# Mutations at the interface between a minibinder and a Barstar family protein

The starting design was a 91-residue minibinder that laid four strands and a loop against a Barstar family protein from Bacteroidota, or possibly one domain of that protein. All structures and effects on binding described here were computed rather than measured.

Target sequence: MDSQIDIAFQALAGGPITMYHDIRILENDLVWYKENNYKVYDFDTTNWTIGQAHSELKKKMGFPHYYGNNLNAFNDCLGDTFTKEMKGQVIVFRHFDKFSKSEKDFCLGLLDIIADVSRSWLLDGERLIGIIQSDDPYISYDKVGGNKPYWNRQEWLDSNRIKK

Starting design: MEVKVVGNEVHLKFTSEIDRVTYYVAYNLDTGRAFALPKEPDDFPYELIQSSLEAELDEEKNTLTVTIRKKLKDKKGNIVYITIIVTVKLN

A model of the two together, with the target as the first chain:
Amino acid sequence: MDSQIDIAFQALAGGPITMYHDIRILENDLVWYKENNYKVYDFDTTNWTIGQAHSELKKKMGFPHYYGNNLNAFNDCLGDTFTKEMKGQVIVFRHFDKFSKSEKDFCLGLLDIIADVSRSWLLDGERLIGIIQSDDPYISYDKVGGNKPYWNRQEWLDSNRIKK
Amino acid sequence: MEVKVVGNEVHLKFTSEIDRVTYYVAYNLDTGRAFALPKEPDDFPYELIQSSLEAELDEEKNTLTVTIRKKLKDKKGNIVYITIIVTVKLN
Repeated sequence: MDSQIDIAFQALAGGPITMYHDIRILENDLVWYKENNYKVYDFDTTNWTIGQAHSELKKKMGFPHYYGNNLNAFNDCLGDTFTKEMKGQVIVFRHFDKFSKSEKDFCLGLLDIIADVSRSWLLDGERLIGIIQSDDPYISYDKVGGNKPYWNRQEWLDSNRIKK
Repeated sequence: MEVKVVGNEVHLKFTSEIDRVTYYVAYNLDTGRAFALPKEPDDFPYELIQSSLEAELDEEKNTLTVTIRKKLKDKKGNIVYITIIVTVKLN
């Protein structure tokens, strides 16, 4: 039938959270997701505070007006975005390294929720993928949802990363 | 163990007694490809160095066998290899 590469399958084979550095690599993959029936929620986190994070999540993901601006509320509302109308969903946090260094516990909790929901949805055949884009090519994160996030395999073909 | 068939995929959830990791596995019936999303317990005593997953459908028996192999490093720096094999009947 189809010889097209399933980028979502490749991403999930590495875990529910995938890391990117090179914006161009990320943009190319996001085109694939949009063309393949994935809902993409794309966030620029450059100037985020925790309050702004909740405000933007609520706005872009369509959370109800009673969204409580906390991680438990995020967990509940994210779970409610489940739909069989799409092949899956992708949540992108661009420039996440600065925000995650300043608000480490919040960001790890945010990613932990995404990873747990991703596993829950997978059992029902729906895909949820979290994406972190980091301007720091050497940043690392602790385990989230039992897995350590790692770099998209395309990032290892960039000679600038390999030399360090 | 939980097993669901959704469209052209088989989905499994199981916890291995060998490493105490919970695995969420997807197997594509059309392509024969699979992946696993492991969830390690909070007190997991190993560093994961390398892992692989193989999946084989036996159409005559209607069984799916998933094999997970891991290269782990313990707290003393010793290398530990484990193999996890799960067979599930699809009917």

On the binder's first two strands, E2, K4, H11 and K13 surrounded target L123, and V6 rested against target D124 and G125. Binder H11 hydrogen-bonded to the backbone of target L122, while binder K4 and E9 formed salt bridges with target D124 and R127, respectively. On the third strand, Y24 met target R119.

The binder's fourth strand covered a largely hydrophobic patch, with R33 against target F9, F35 against target F9, L12, A13 and L122, and L37 against target L12, G15, R119 and L122. Further along, binder P38 touched target N147, and binder K39 and E40 paired with target D116 and K143, respectively. This design was the first reference, and each candidate was made from and compared with the reference then current.

## E9L/A34V/E40D

The candidate E9L/A34V/E40D scored below the reference. Leucine removed the charge that had paired with target R127, and aspartate shortened the side chain that had reached target K143. Either could have mattered, but the model could not place this binder reliably.

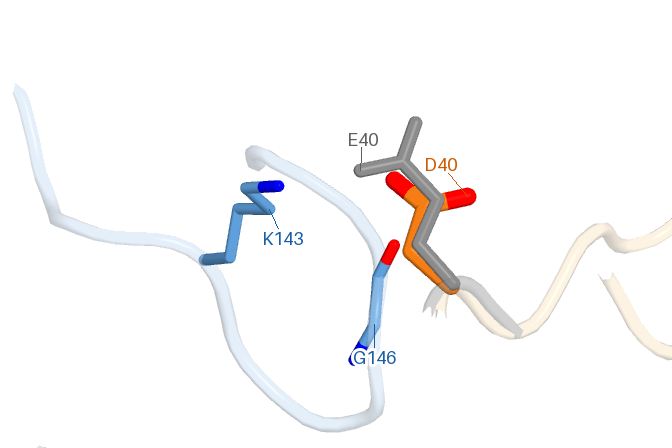
Binder E40D overlaid on the reference pose near target K143 and G146, with the old side chain gray, the new one orange and target residues blue. Dashes in these pictures mark polar contacts in a single prediction; the text counts only contacts that most of the models share.

## K4R/F35A

Computed binding went down with K4R/F35A. Arginine preserved the charge facing target D124, whereas alanine removed most of a side chain that had covered the hydrophobic patch. Lost coverage was a plausible cause, although the new arrangement was uncertain.

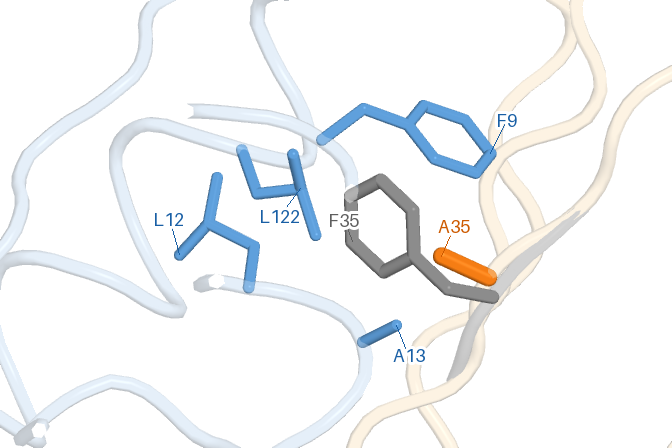
Binder F35A overlaid on the reference pose beside target F9, L12, A13 and L122.

## E9F/K39I

E9F/K39I was a poorer predicted binder. Both mutations put hydrophobic groups where the binder had made salt bridges, to target R127 and D116. No dependable complex emerged, and their effects could not be separated.

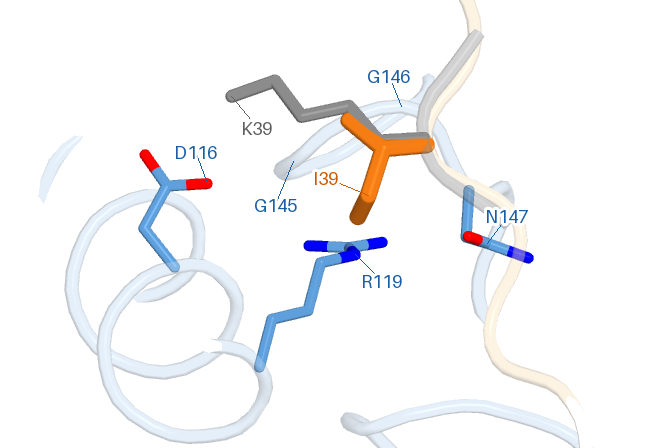
Binder K39I superimposed on the reference pose near target D116, R119 and G145.

## Y24F/F35M

The pair Y24F/F35M came out behind in the prediction. The binder lost a hydroxyl near target R119 and exchanged a rigid ring on the hydrophobic patch for a flexible chain. Its placement was too doubtful to explain the decline.

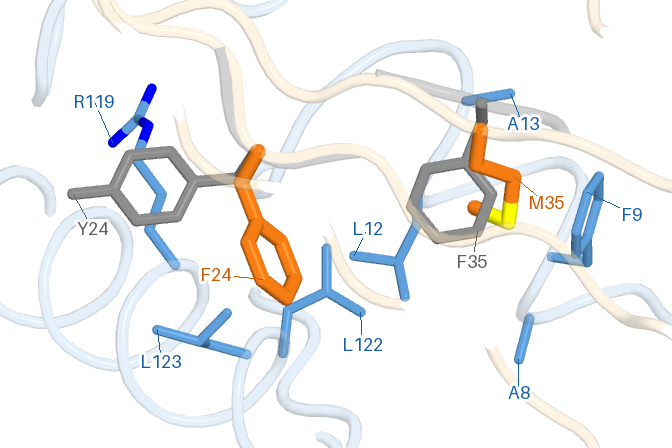
Binder F35M and Y24F overlaid on the reference pose near target F9, L12, R119 and L122.

## A36I/L37F

A36I/L37F was less likely to bind, by the model. Both mutations enlarged side chains beside target L12, which binder A36 had only grazed. Crowding was possible, but the docking was too uncertain to show it.

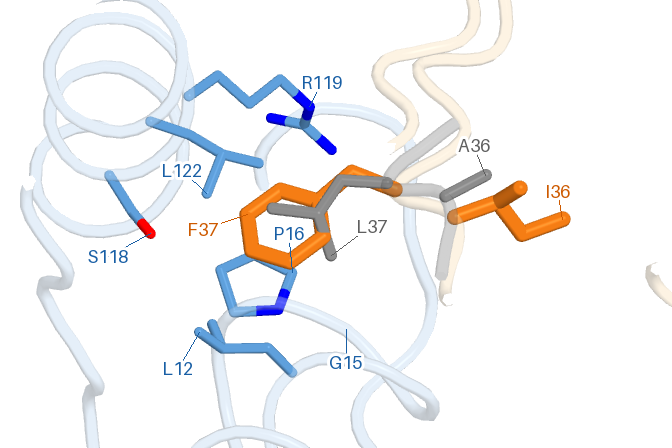
Binder L37F and A36I beside target L12, G15, R119 and L122.

## F35P/P38E

With F35P/P38E, the candidate scored below the reference. Proline lacks a backbone amide hydrogen and may have disturbed the binder's fourth strand at position 35. With no trustworthy complex, the effect of glutamate near target N147 remained unknown.

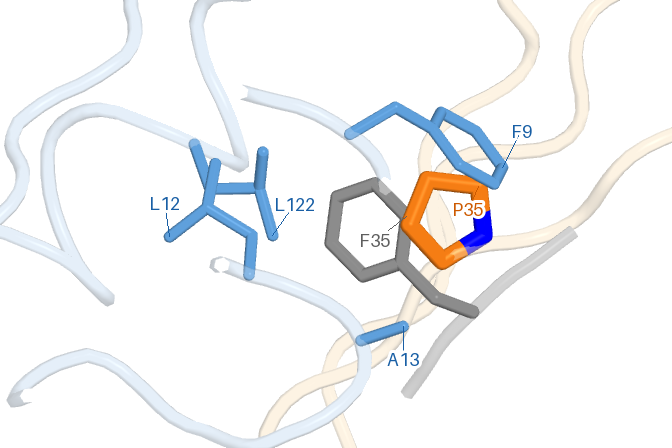
Binder F35P superimposed on the reference pose against target F9, L12, A13 and L122.

## F35M/K39Y

Computed binding fell for F35M/K39Y. Methionine again replaced the ring over the hydrophobic patch, and tyrosine removed the charge paired with target D116. The new contacts could not be established, so neither mutation could be singled out.

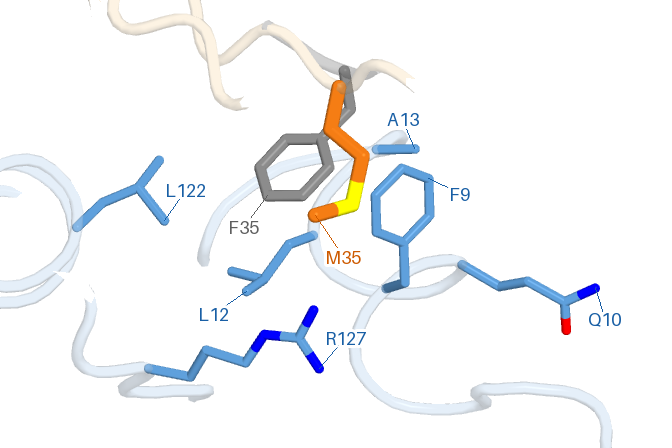
Binder F35M overlaid on the reference pose near target F9, L12, A13 and L122.

## H11N/D42E

H11N/D42E came out far ahead in the prediction and became the reference. Where histidine had hydrogen-bonded to the backbone of target L122, the compact amide of binder N11 reached the backbones of both L122 and L123. Binder E9 also gained a salt bridge with target K87. Binder position 42 had no lasting contact before or after, making N11 the likelier contributor, though it was not tested alone.

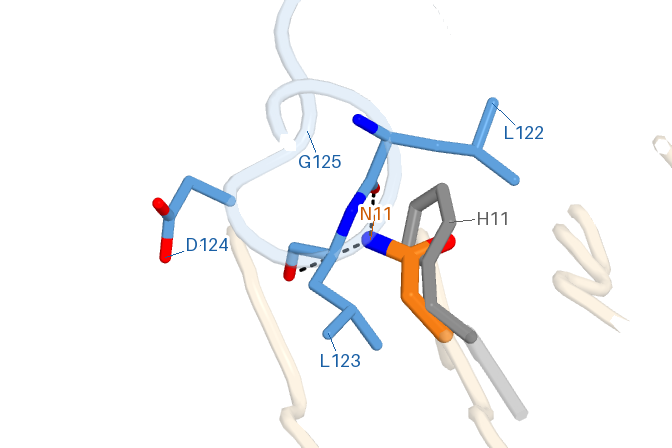
Binder H11N beside target L122, L123, D124 and G125.

## V6R/L37F

V6R/L37F scored far below the new reference. A long, charged side chain replaced the valine against target D124 and G125, and a ring again replaced binder L37. Excess bulk was a reasonable suspicion, but the model settled on no clear arrangement.

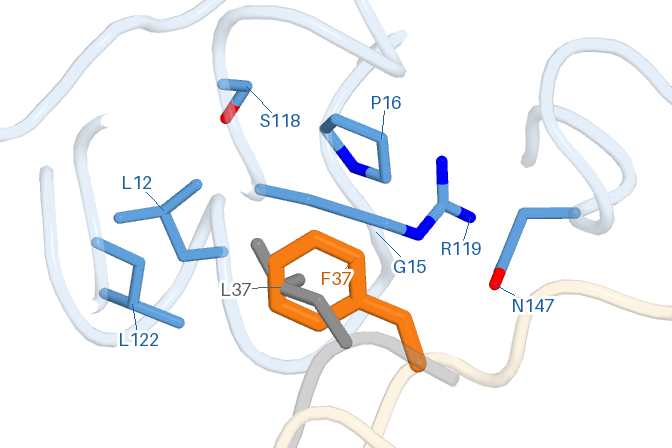
Binder L37F among target L12, G15, P16, R119 and L122.

## N11V/R33A/K39N

Computed binding was essentially unchanged by N11V/R33A/K39N, and the reference was retained. Binder V11 touched target L123 without the former hydrogen bonds, A33 still reached target F9, and N39 stayed against target R119 without a bridge to D116. New hydrogen bonds, from binder K4 to the backbone of target L123 and from the backbone of binder P41 to target K143, may have offset the losses.

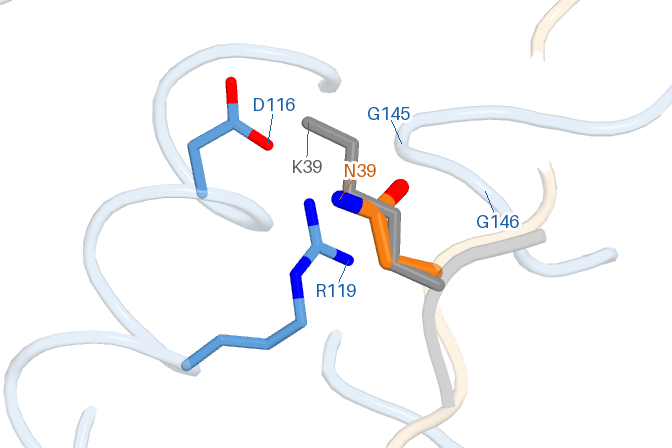
Binder K39N near target D116, R119, G145 and G146.

## V25P/L37I

V25P/L37I made a poorer predicted binder. Binder I37 kept most of leucine's partners, exchanging target G15 for P16, while position 25 lost a marginal contact with target L122. Proline may have strained the third strand, or the branching of isoleucine may have fitted less well.

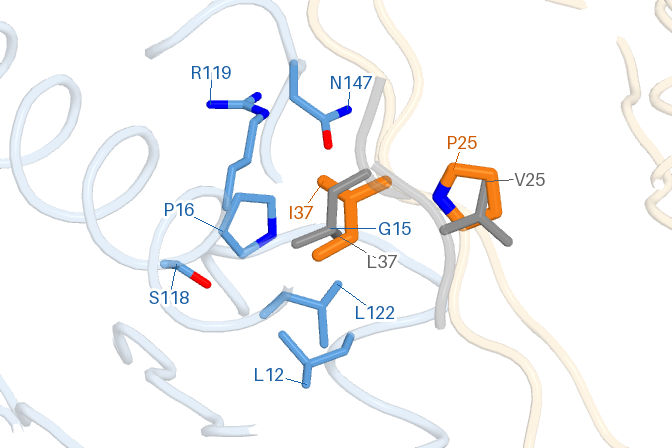
Binder L37I and V25P near target L12, P16, R119 and L122.

## A26Y/L37Y

By the model, A26Y/L37Y was far less likely to bind. Both original binder residues had lain against target L122, where two tyrosines may have been too large. No reliable structure was available to confirm this.

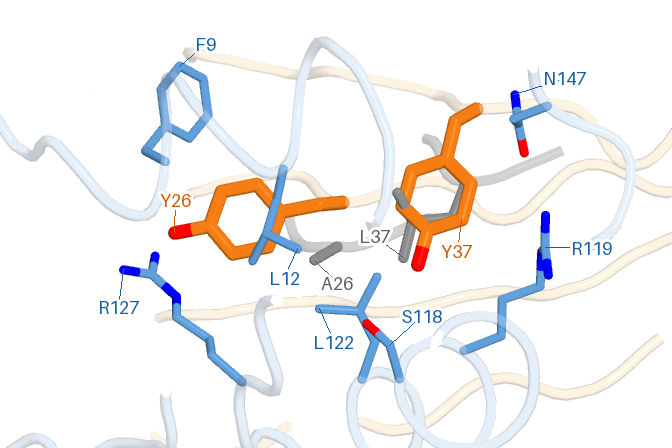
Binder L37Y and A26Y beside target F9, L12, R119 and L122.

## L12I/P38E

Computed binding went up sharply with L12I/P38E, and both mutations were carried forward. Binder position 12 only brushed target L123 before and after. Binder E38 lay loosely near target R119, G145 and N147, without proline's backbone hydrogen bond to R119. The gains appeared at binder E40, which formed a backbone-to-backbone hydrogen bond with target G145 and settled against G146. Removing proline may have helped this segment follow the target loop, although neither mutation was isolated.

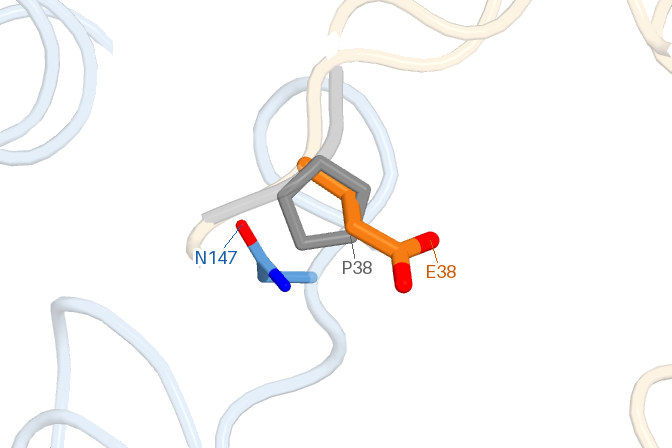
Binder P38E beside target N147.

## N11I/E40K

N11I/E40K came out far behind in the prediction. Isoleucine could not reproduce asparagine's side-chain hydrogen bonds, and lysine put a positive charge where glutamate had paired with target K143. Because valine had been tolerated at binder position 11, charge reversal seemed the likelier cause, though the binder's placement was unresolved.

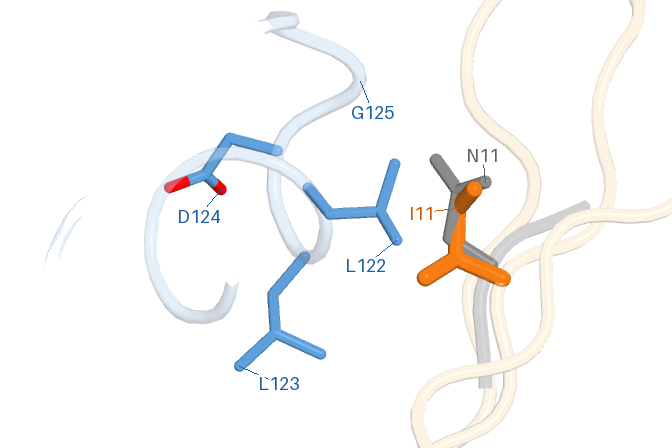
Binder N11I beside target L122, L123, D124 and G125.

## A34W/Y46W

The candidate A34W/Y46W scored far below the reference. Neither tryptophan added a firm contact: binder W34 only skimmed target F9, and position 46 lost its faint contact with target K143. Elsewhere, binder E9 lost its bridge to target K87, and binder K39 and E40 lost their hold on target G145, suggesting an indirect shift of the interface.

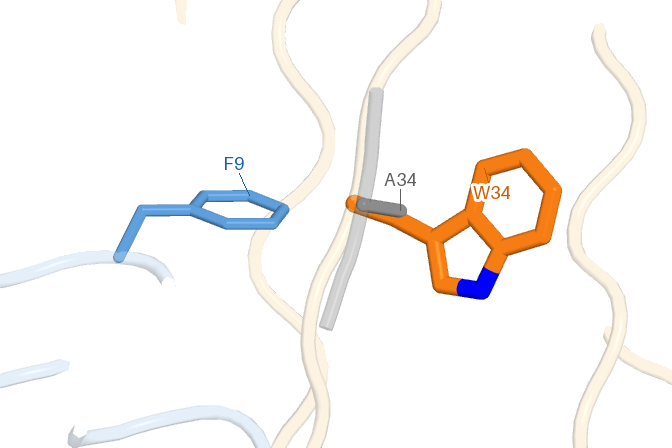
Binder A34W near target F9.

## A34N/L37I/K39H

A34N/L37I/K39H was a much poorer predicted binder. Binder H39 hydrogen-bonded to target R119 but lacked the bridge to D116, I37 again exchanged target G15 for P16, and N34 remained peripheral. Although binder E38 gained a backbone hydrogen bond to target N147, binder N11 and E40 lost their bonds to the backbones of target L123 and G145. These dispersed losses may have outweighed the gains.

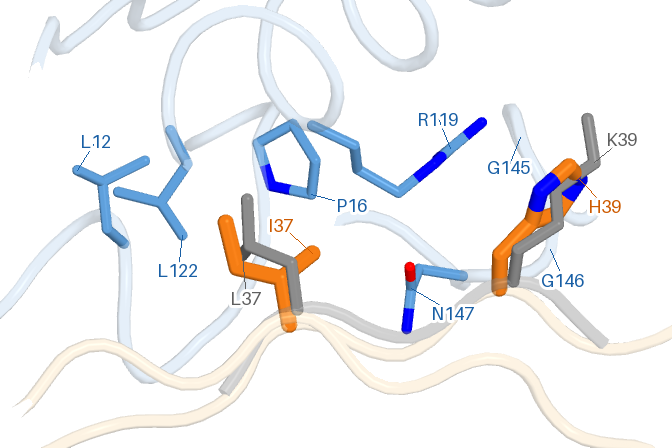
Binder L37I and K39H near target L12, P16, R119, L122 and G145.

## N28S/T31L/F35V

N28S/T31L/F35V scored above the reference and replaced it. Binder S28 and L31 both met target F9, where their predecessors had made no lasting contact. The smaller V35 kept target F9, L12 and A13 but gave up L122, and binder L37 extended to target P16 and S118. Binder R33 left target F9, and binder K39 lost its bridge to target D116. The three mutations may together have enclosed the target's aromatic ring more fully.

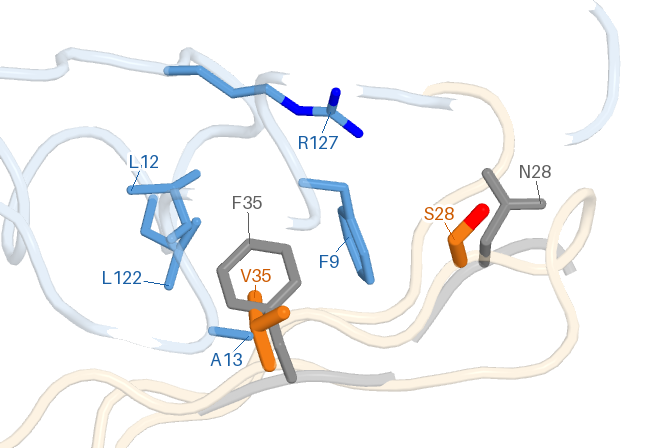
Binder F35V and N28S near target F9, L12, A13 and L122.

## N11L/E38P

Computed binding went down steeply with N11L/E38P. Binder L11 touched target L123 but made neither of asparagine's hydrogen bonds, and P38 lost the backbone bonds that E38 had by then formed with target G146 and N147. Binder E2 and V6 also lost their contacts. The bridge from binder K39 to target D116 returned, apparently without compensating for losses at both ends of the interface.

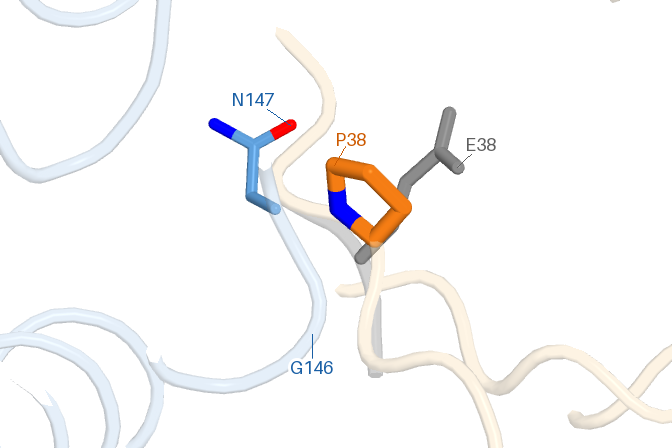
Binder E38P beside target G146 and N147.

## The final design and the target's preferences

The best design combined H11N/D42E, L12I/P38E and N28S/T31L/F35V. It was a far better predicted binder than the starting design, and its interface was modelled with confidence.

Final design: MEVKVVGNEVNIKFTSEIDRVTYYVAYSLDLGRAVALEKEPEDFPYELIQSSLEAELDEEKNTLTVTIRKKLKDKKGNIVYITIIVTVKLN

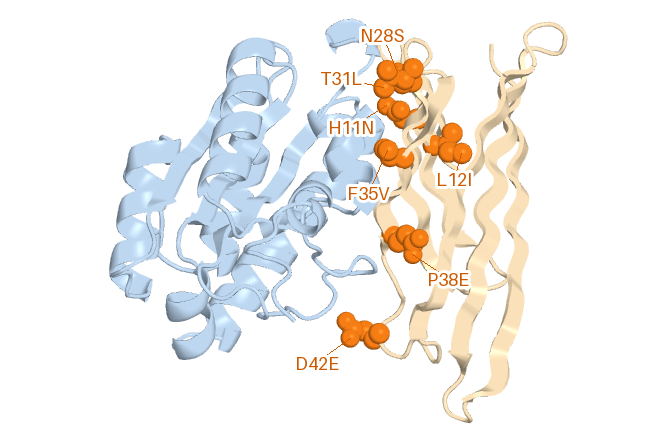
The final complex, with the target pale blue, the binder pale orange and side chains that differ from the start as orange spheres.

On the hydrophobic patch, the predictions favored moderately sized side chains: binder S28, L31 and V35 around target F9, A26 against target L122, and L37 between target L12, R119 and L122. Every candidate that replaced binder L37 with isoleucine or an aromatic residue fell behind, though always alongside other mutations.

On either side, the predictions favored hydrogen bonds to the target backbone. A small amide at binder position 11 suited target L122 and L123, although valine was tolerated in one combination, and binder E38 and E40 laid their backbones along the target loop from G145 to N147. The best design also kept complementary charges at binder K4, E9 and E40, facing target D124, R127 and K143, whereas the bridge to target D116 appeared dispensable. As far as combined mutations could show, the predictions favored avoiding proline at binder positions 25, 35 and 38, large aromatic groups at 26, 34 and 37, and a positive charge at 40.